The target was a DUF4065 domain-containing protein from Spiroplasma.

Target sequence: MKCKGIKIEDFLYLLLDENYKIQKKLEINNEEIFGMTNLQIQKLMYFIEGLFMAKFNKKIIKEKYKAWTYGPVLEELYFLLRKNGKSYIEKDNLENFNEIKIHEIEKKFTNEELEFIERVFIYFSKYSAFELVSLSHIEGPWKETKNNEEINNDKMLYYFQEKLNQIEQLI

Starting minibinder: RIRRRERLPPLSFPELIAFLLSYAAKGVDVATIVRLLDRVADEYFHRPPGSKNDDDDVAEAEVIVDVLDAFAALAKQ

All structures and binding effects described here were inferred by computation, not observed in experiments.

## Step 1

The binder's aspartate 38 went to valine, isoleucine 64 to leucine and lysine 76 to tyrosine. Asp38 had hydrogen-bonded to the target's Gln40 and Ala129 backbone, Ile64 had grazed Tyr70, and Lys76 had salt-bridged Glu131. Against the starting design, the variant likely lost heavily on binding. It had no reliable pose, perhaps because two polar anchors were gone.

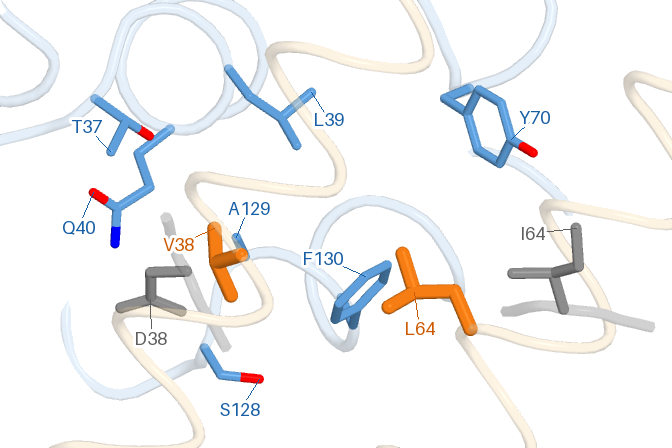
Aspartate 38 to valine and isoleucine 64 to leucine, overlaid on the earlier pose, with old side chains gray, new ones orange and target residues, including Gln40 and Tyr70, blue. Throughout, dashed lines are the polar contacts of just the one model drawn; the text follows the consensus of the predictions, so the two can differ.

## Step 2

Binder leucine 37, which had only brushed target Phe130, went to methionine. With this substitution, predicted binding weakened. No dependable pose emerged, but a longer side chain may have fitted poorly beside the ring.

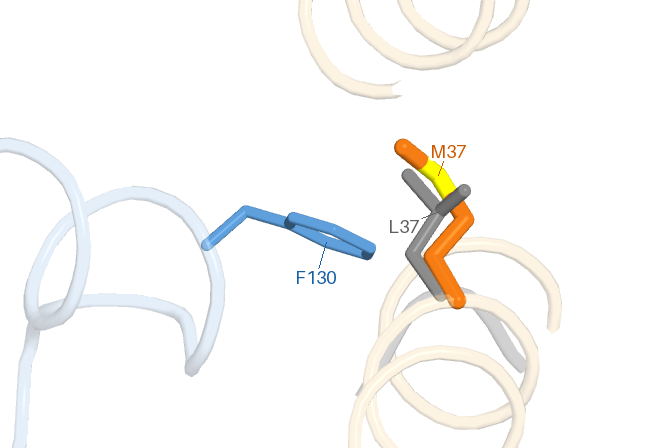
Leucine 37 to methionine beside target Phe130.

## Step 3

Binder arginine 4 went to tyrosine, aspartate 42 to leucine and histidine 46 to glutamate. On the target, Arg4 had touched Phe34 and Tyr88, Asp42 had hydrogen-bonded to the Asn38 and Leu39 backbone, and His46 to Asn38. Once these were in, predicted affinity was far lower. The pose was unresolved, with leucine's inability to replace those backbone bonds one plausible cause.

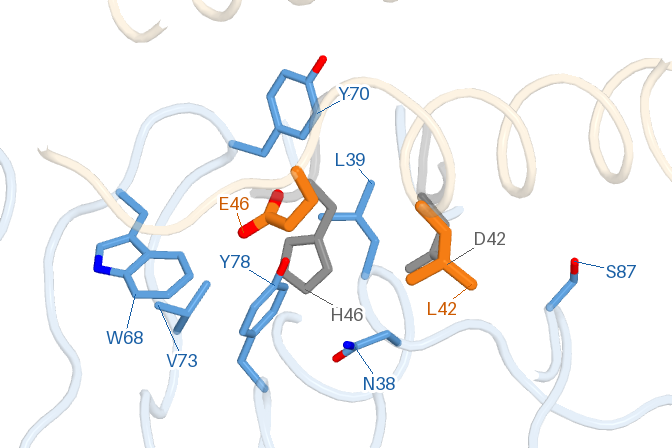
Histidine 46 to glutamate and aspartate 42 to leucine near target Asn38, Leu39 and Tyr78.

## Step 4

Binder histidine 46 and alanine 61 went to methionine, and aspartate 69 to isoleucine. His46 had nestled among the target's Asn38, Leu39, Gln42 and Tyr78, Ala61 had touched Tyr70, and Asp69 had hydrogen-bonded to Ser134 and the Glu131 backbone. The substitutions weakened modelled binding. Without a trustworthy pose, the cause remained unclear.

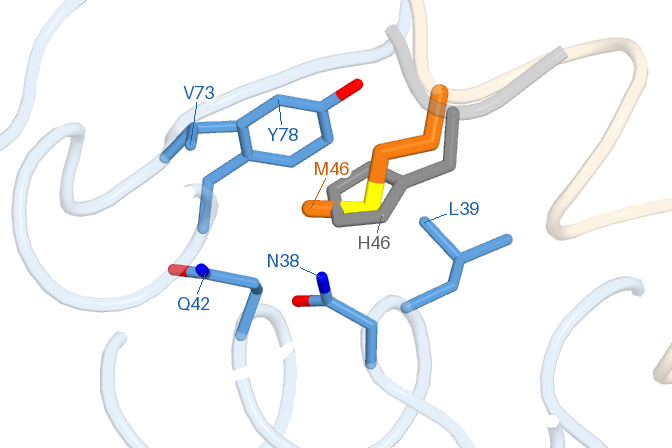
Histidine 46 to methionine near target Asn38, Gln42 and Tyr78.

## Step 5

Binder phenylalanine 45 went to leucine, arginine 47 to phenylalanine and proline 49 to alanine. Phe45 had lain against the target's Tyr70 and Phe130, Arg47 had skimmed Trp68 and Tyr78, and Pro49 had met Trp68, Asn147 and Asn148. Against the best design so far, this set likely lost badly on binding. Its placement was uncertain, possibly for want of Phe45's aromatic ring.

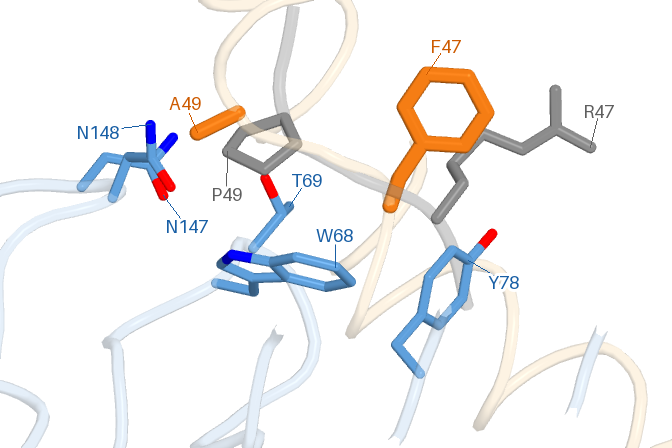
Proline 49 to alanine and arginine 47 to phenylalanine, overlaid on the earlier pose near target Trp68 and Tyr78.

## Step 6

Binder aspartate 38 went to glutamine, histidine 46 to tyrosine and lysine 76 to asparagine. The originals had made polar contacts with the target's Gln40, Asn38 and Glu131, respectively. With these substitutions, predicted binding weakened sharply. No clear pose formed, suggesting that polarity alone could not replace the original shapes and charges.

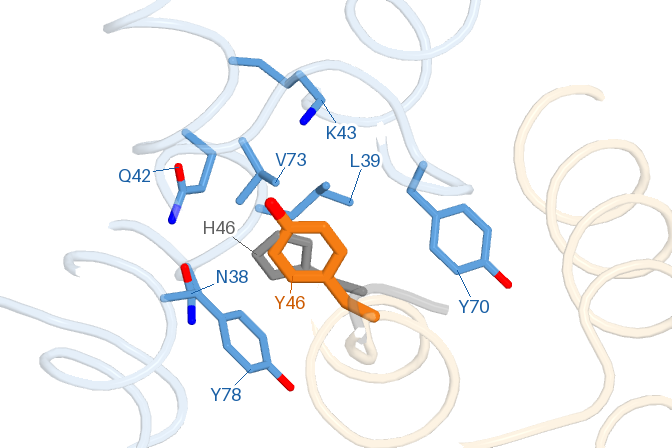
Histidine 46 to tyrosine near target Asn38, Gln42 and Tyr78.

## Step 7

Binder valine 40 went to tryptophan, alanine 61 to aspartate and glutamate 62 to aspartate. Val40 had touched the target's Phe130 and Ala61 its Tyr70, while Glu62 had no consistent partner. Once these were in, expected affinity was lower. The pose was doubtful, and added bulk or charge beside those rings may have been unwelcome.

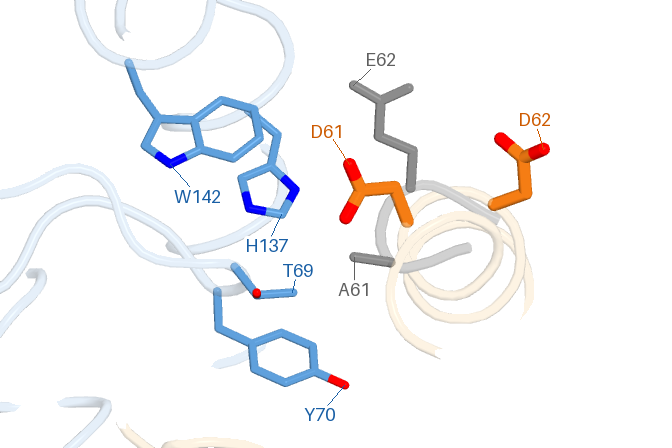
Alanine 61 and glutamate 62 to aspartate near target Tyr70, His137 and Trp142.

## Step 8

Binder histidine 46, whose side chain had hydrogen-bonded to target Asn38 from helix 2, went to phenylalanine. The substitution left predicted binding about unchanged and was not kept. In a shifted pose, Phe46 lost that bond but reached the target's Trp68 and Val73. Broader packing may have offset the loss.

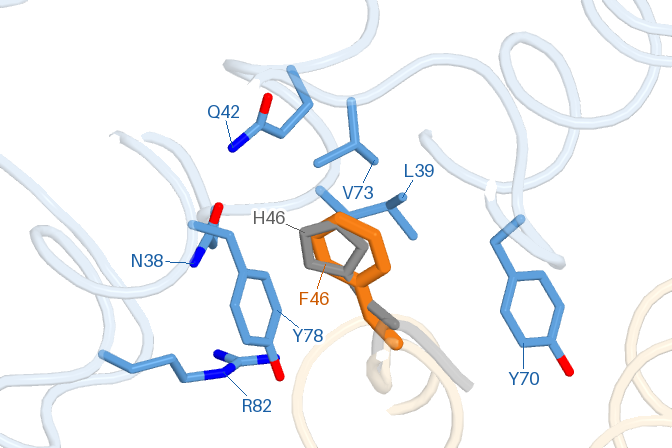
Histidine 46 to phenylalanine near target Asn38, Val73 and Tyr78.

## Step 9

Binder arginine 35 went to valine, valine 40 to isoleucine and aspartate 69 to alanine. Arg35 had contacted the target's Phe34 and Tyr88, Val40 its Phe130, and Asp69 its Phe130, Glu131 and Ser134. Against the starting design, the trio likely won on binding, and it was carried forward.

Val35 scarcely reached the target, while Ile40 and Ala69 both rested on its Phe130. Binder Leu37, Val58 and Glu62 gained packing against target Phe130, Trp142 and His137, respectively. The small alanine may have let helix 3 settle closer, though no substitution was tested alone.

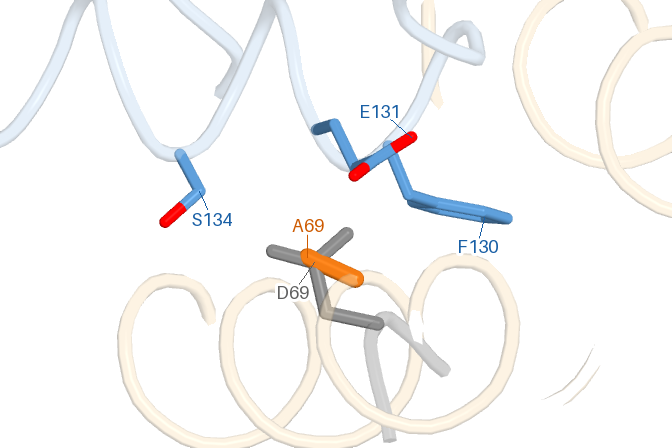
Aspartate 69 to alanine near target Phe130, Glu131 and Ser134.

## Step 10

Binder valine 35 went back to arginine, aspartate 38 to asparagine and proline 49 to alanine. Val35 had grazed the target's Tyr88, Asp38 had bonded to Gln40 and the Ala129 backbone, and Pro49 had leaned on Trp68. With these substitutions, computed binding weakened greatly. No reliable pose emerged, perhaps because neutral asparagine accepts backbone hydrogen bonds less strongly than aspartate.

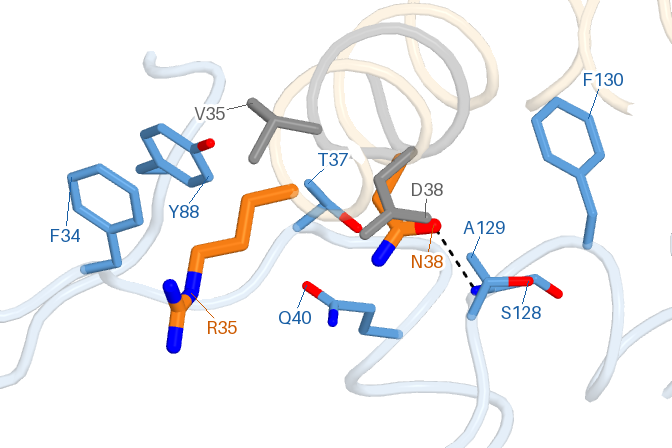
Aspartate 38 to asparagine and valine 35 to arginine near target Phe34, Gln40 and Ala129.

## Step 11

Binder arginine 39 went to tyrosine, glutamate 43 to histidine and proline 49 to isoleucine. Arg39 had lain against the target's Tyr88, Glu43 had hydrogen-bonded to Ser87, and Pro49 had met Trp68, Asn147 and Asn148. Once these were in, predicted affinity was much lower. The pose was too uncertain to explain why.

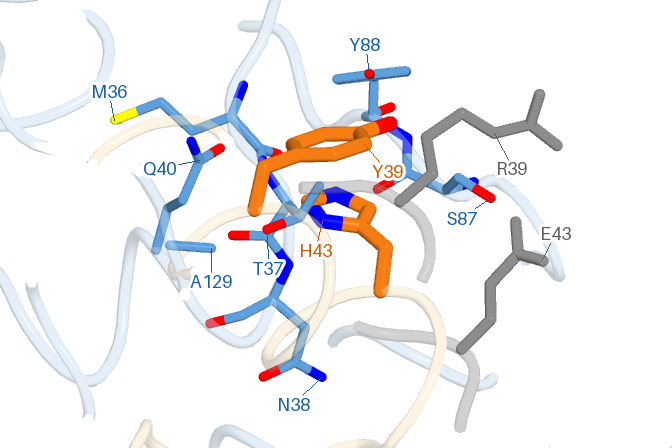
Arginine 39 to tyrosine and glutamate 43 to histidine, overlaid on the earlier pose near target Ser87 and Tyr88.

## Step 12

Binder arginine 39 went to leucine, proline 48 to valine and valine 65 to isoleucine. On the target, Arg39 had touched Tyr88; Pro48 had met Trp68, Tyr78 and Phe79; and Val65 had sat among Tyr70, Val133, Ser134 and His137. The substitutions severely weakened modelled binding. Placement was unresolved, with crowding at the enclosed position 65 one possible cause.

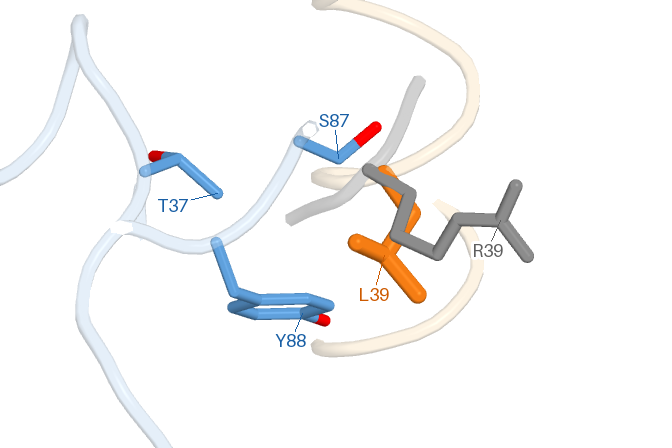
Arginine 39 to leucine, overlaid on the earlier pose near target Ser87 and Tyr88.

## Step 13

Binder glutamate 43 went to aspartate, glutamate 62 to phenylalanine and alanine 73 to asparagine. Glu43 had bonded to the target's Ser87, Glu62 had touched His137 and Trp142, and Ala73 had brushed Glu131. Against the best design so far, the variant likely lost on binding by a wide margin. No dependable contacts were available to explain it.

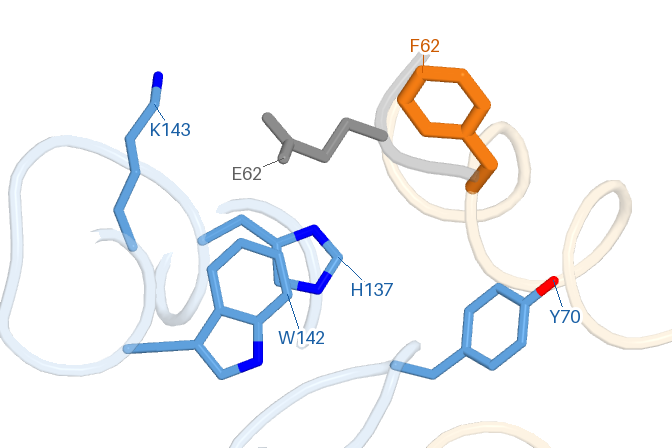
Glutamate 62 to phenylalanine, overlaid on the earlier pose near target His137 and Trp142.

## Step 14

Binder valine 35 went to leucine, phenylalanine 45 to glutamate and glutamate 62 to histidine. Val35 had skimmed the target's Tyr88, Phe45 had spanned Tyr70 and Phe130, and Glu62 had met His137 and Trp142. With these substitutions, predicted binding fell steeply. The pose was unclear, but a carboxylate probably suited Phe45's aromatic surroundings poorly.

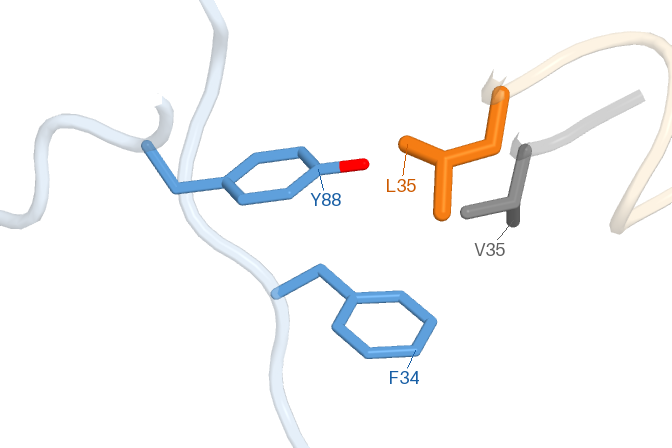
Valine 35 to leucine, overlaid on the earlier pose near target Phe34 and Tyr88.

## Step 15

Binder arginine 3 went to aspartate, alanine 69 to arginine and lysine 76 to leucine. Arg3 had lacked a steady partner, Ala69 had touched the target's Phe130 and Glu131, and Lys76 had bonded to Glu131 and the Lys126 backbone. Once these were in, expected affinity was far lower. No convincing pose formed, possibly through bulk at position 69 or the missing salt bridge.

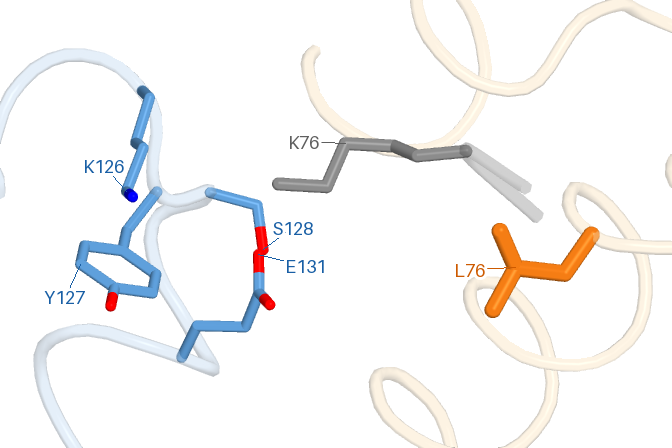
Lysine 76 to leucine, overlaid on the earlier pose near target Lys126 and Glu131.

## Step 16

Binder valine 35 went to arginine, proline 48 to threonine and proline 49 to alanine. Val35 had grazed the target's Tyr88, and both prolines, where helix 2 ended, had touched its Trp68. The substitutions greatly strengthened predicted binding and were kept.

The pose shifted. Arg35 regained the target's Phe34 and Tyr88, Thr48 met its Thr69 and Tyr70, and Ala49 its Trp68 and Tyr78. Binder Tyr44 took over from Phe45 against target Tyr70 and Phe130. Removing both rigid prolines may have let the helix end rearrange. Step 10 had shared Arg35 and Ala49, so the contrast pointed to gaining Thr48, retaining Asp38, or both.

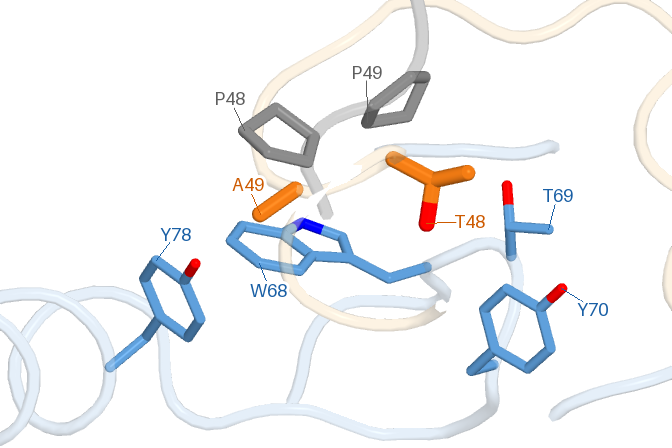
Proline 49 to alanine and proline 48 to threonine near target Trp68, Tyr70 and Tyr78, with the old binder overlaid on the new pose.

## Step 17

Binder leucine 37, which had rested on target Phe130, went to alanine. Against the best design so far, this likely won on binding, and it was kept. Ala37 still touched Phe130. Binder Arg5 gained salt bridges to target Glu32 and Glu90, although binder Asp38 lost target Gln40. Taken with methionine's predicted loss in step 2, this suggested that a small side chain seated the binder better.

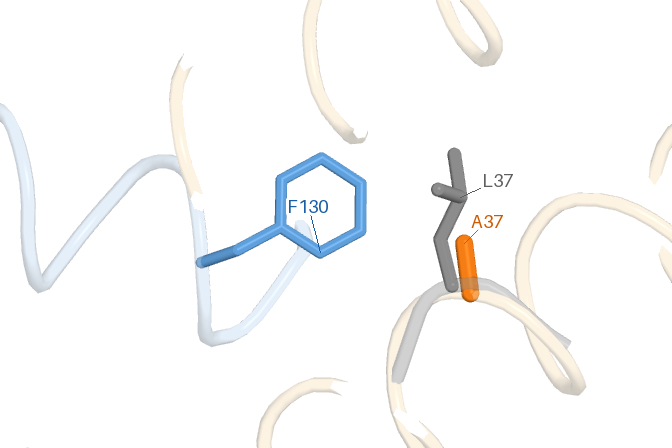
Leucine 37 to alanine beside target Phe130.

## The resulting design

The best design overall came from step 17 and was predicted to bind far better than the start. It carried leucine 37 to alanine, valine 40 to isoleucine, proline 48 to threonine, proline 49 to alanine and aspartate 69 to alanine.

Final sequence: RIRRRERLPPLSFPELIAFLLSYAAKGVDVATIVRLADRIADEYFHRTAGSKNDDDDVAEAEVIVDVLAAFAALAKQ

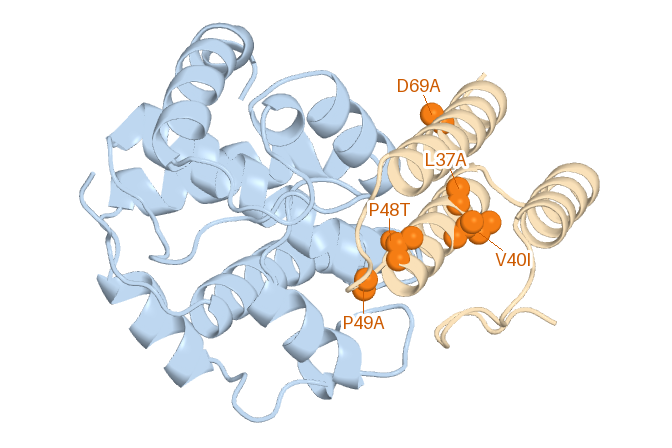
The final complex, with the target pale blue, the binder pale orange and side chains that differ from the start as orange spheres.

The predictions favored surrounding the target's Phe130 with nonpolar, mostly small side chains: binder Ala37, Ala41, Val65, Leu68, Ala69 and Ala72. They also favored aromatic rings at binder positions 44 and 45 against the target's Trp68, Tyr70 and Tyr78 patch, followed by histidine or phenylalanine at 46 and threonine and alanine together at 48 and 49. Polar anchoring came from binder Asp38 and Asp42, which bonded to the target's backbone, and Arg5, which paired with its Glu32 and Glu90.

The predictions disfavored a long side chain at binder position 37. They also went against variants that replaced Asp38, Asp42, Arg39 or Phe45, or introduced a charge at 61 or 69, although those substitutions were only tried in combinations.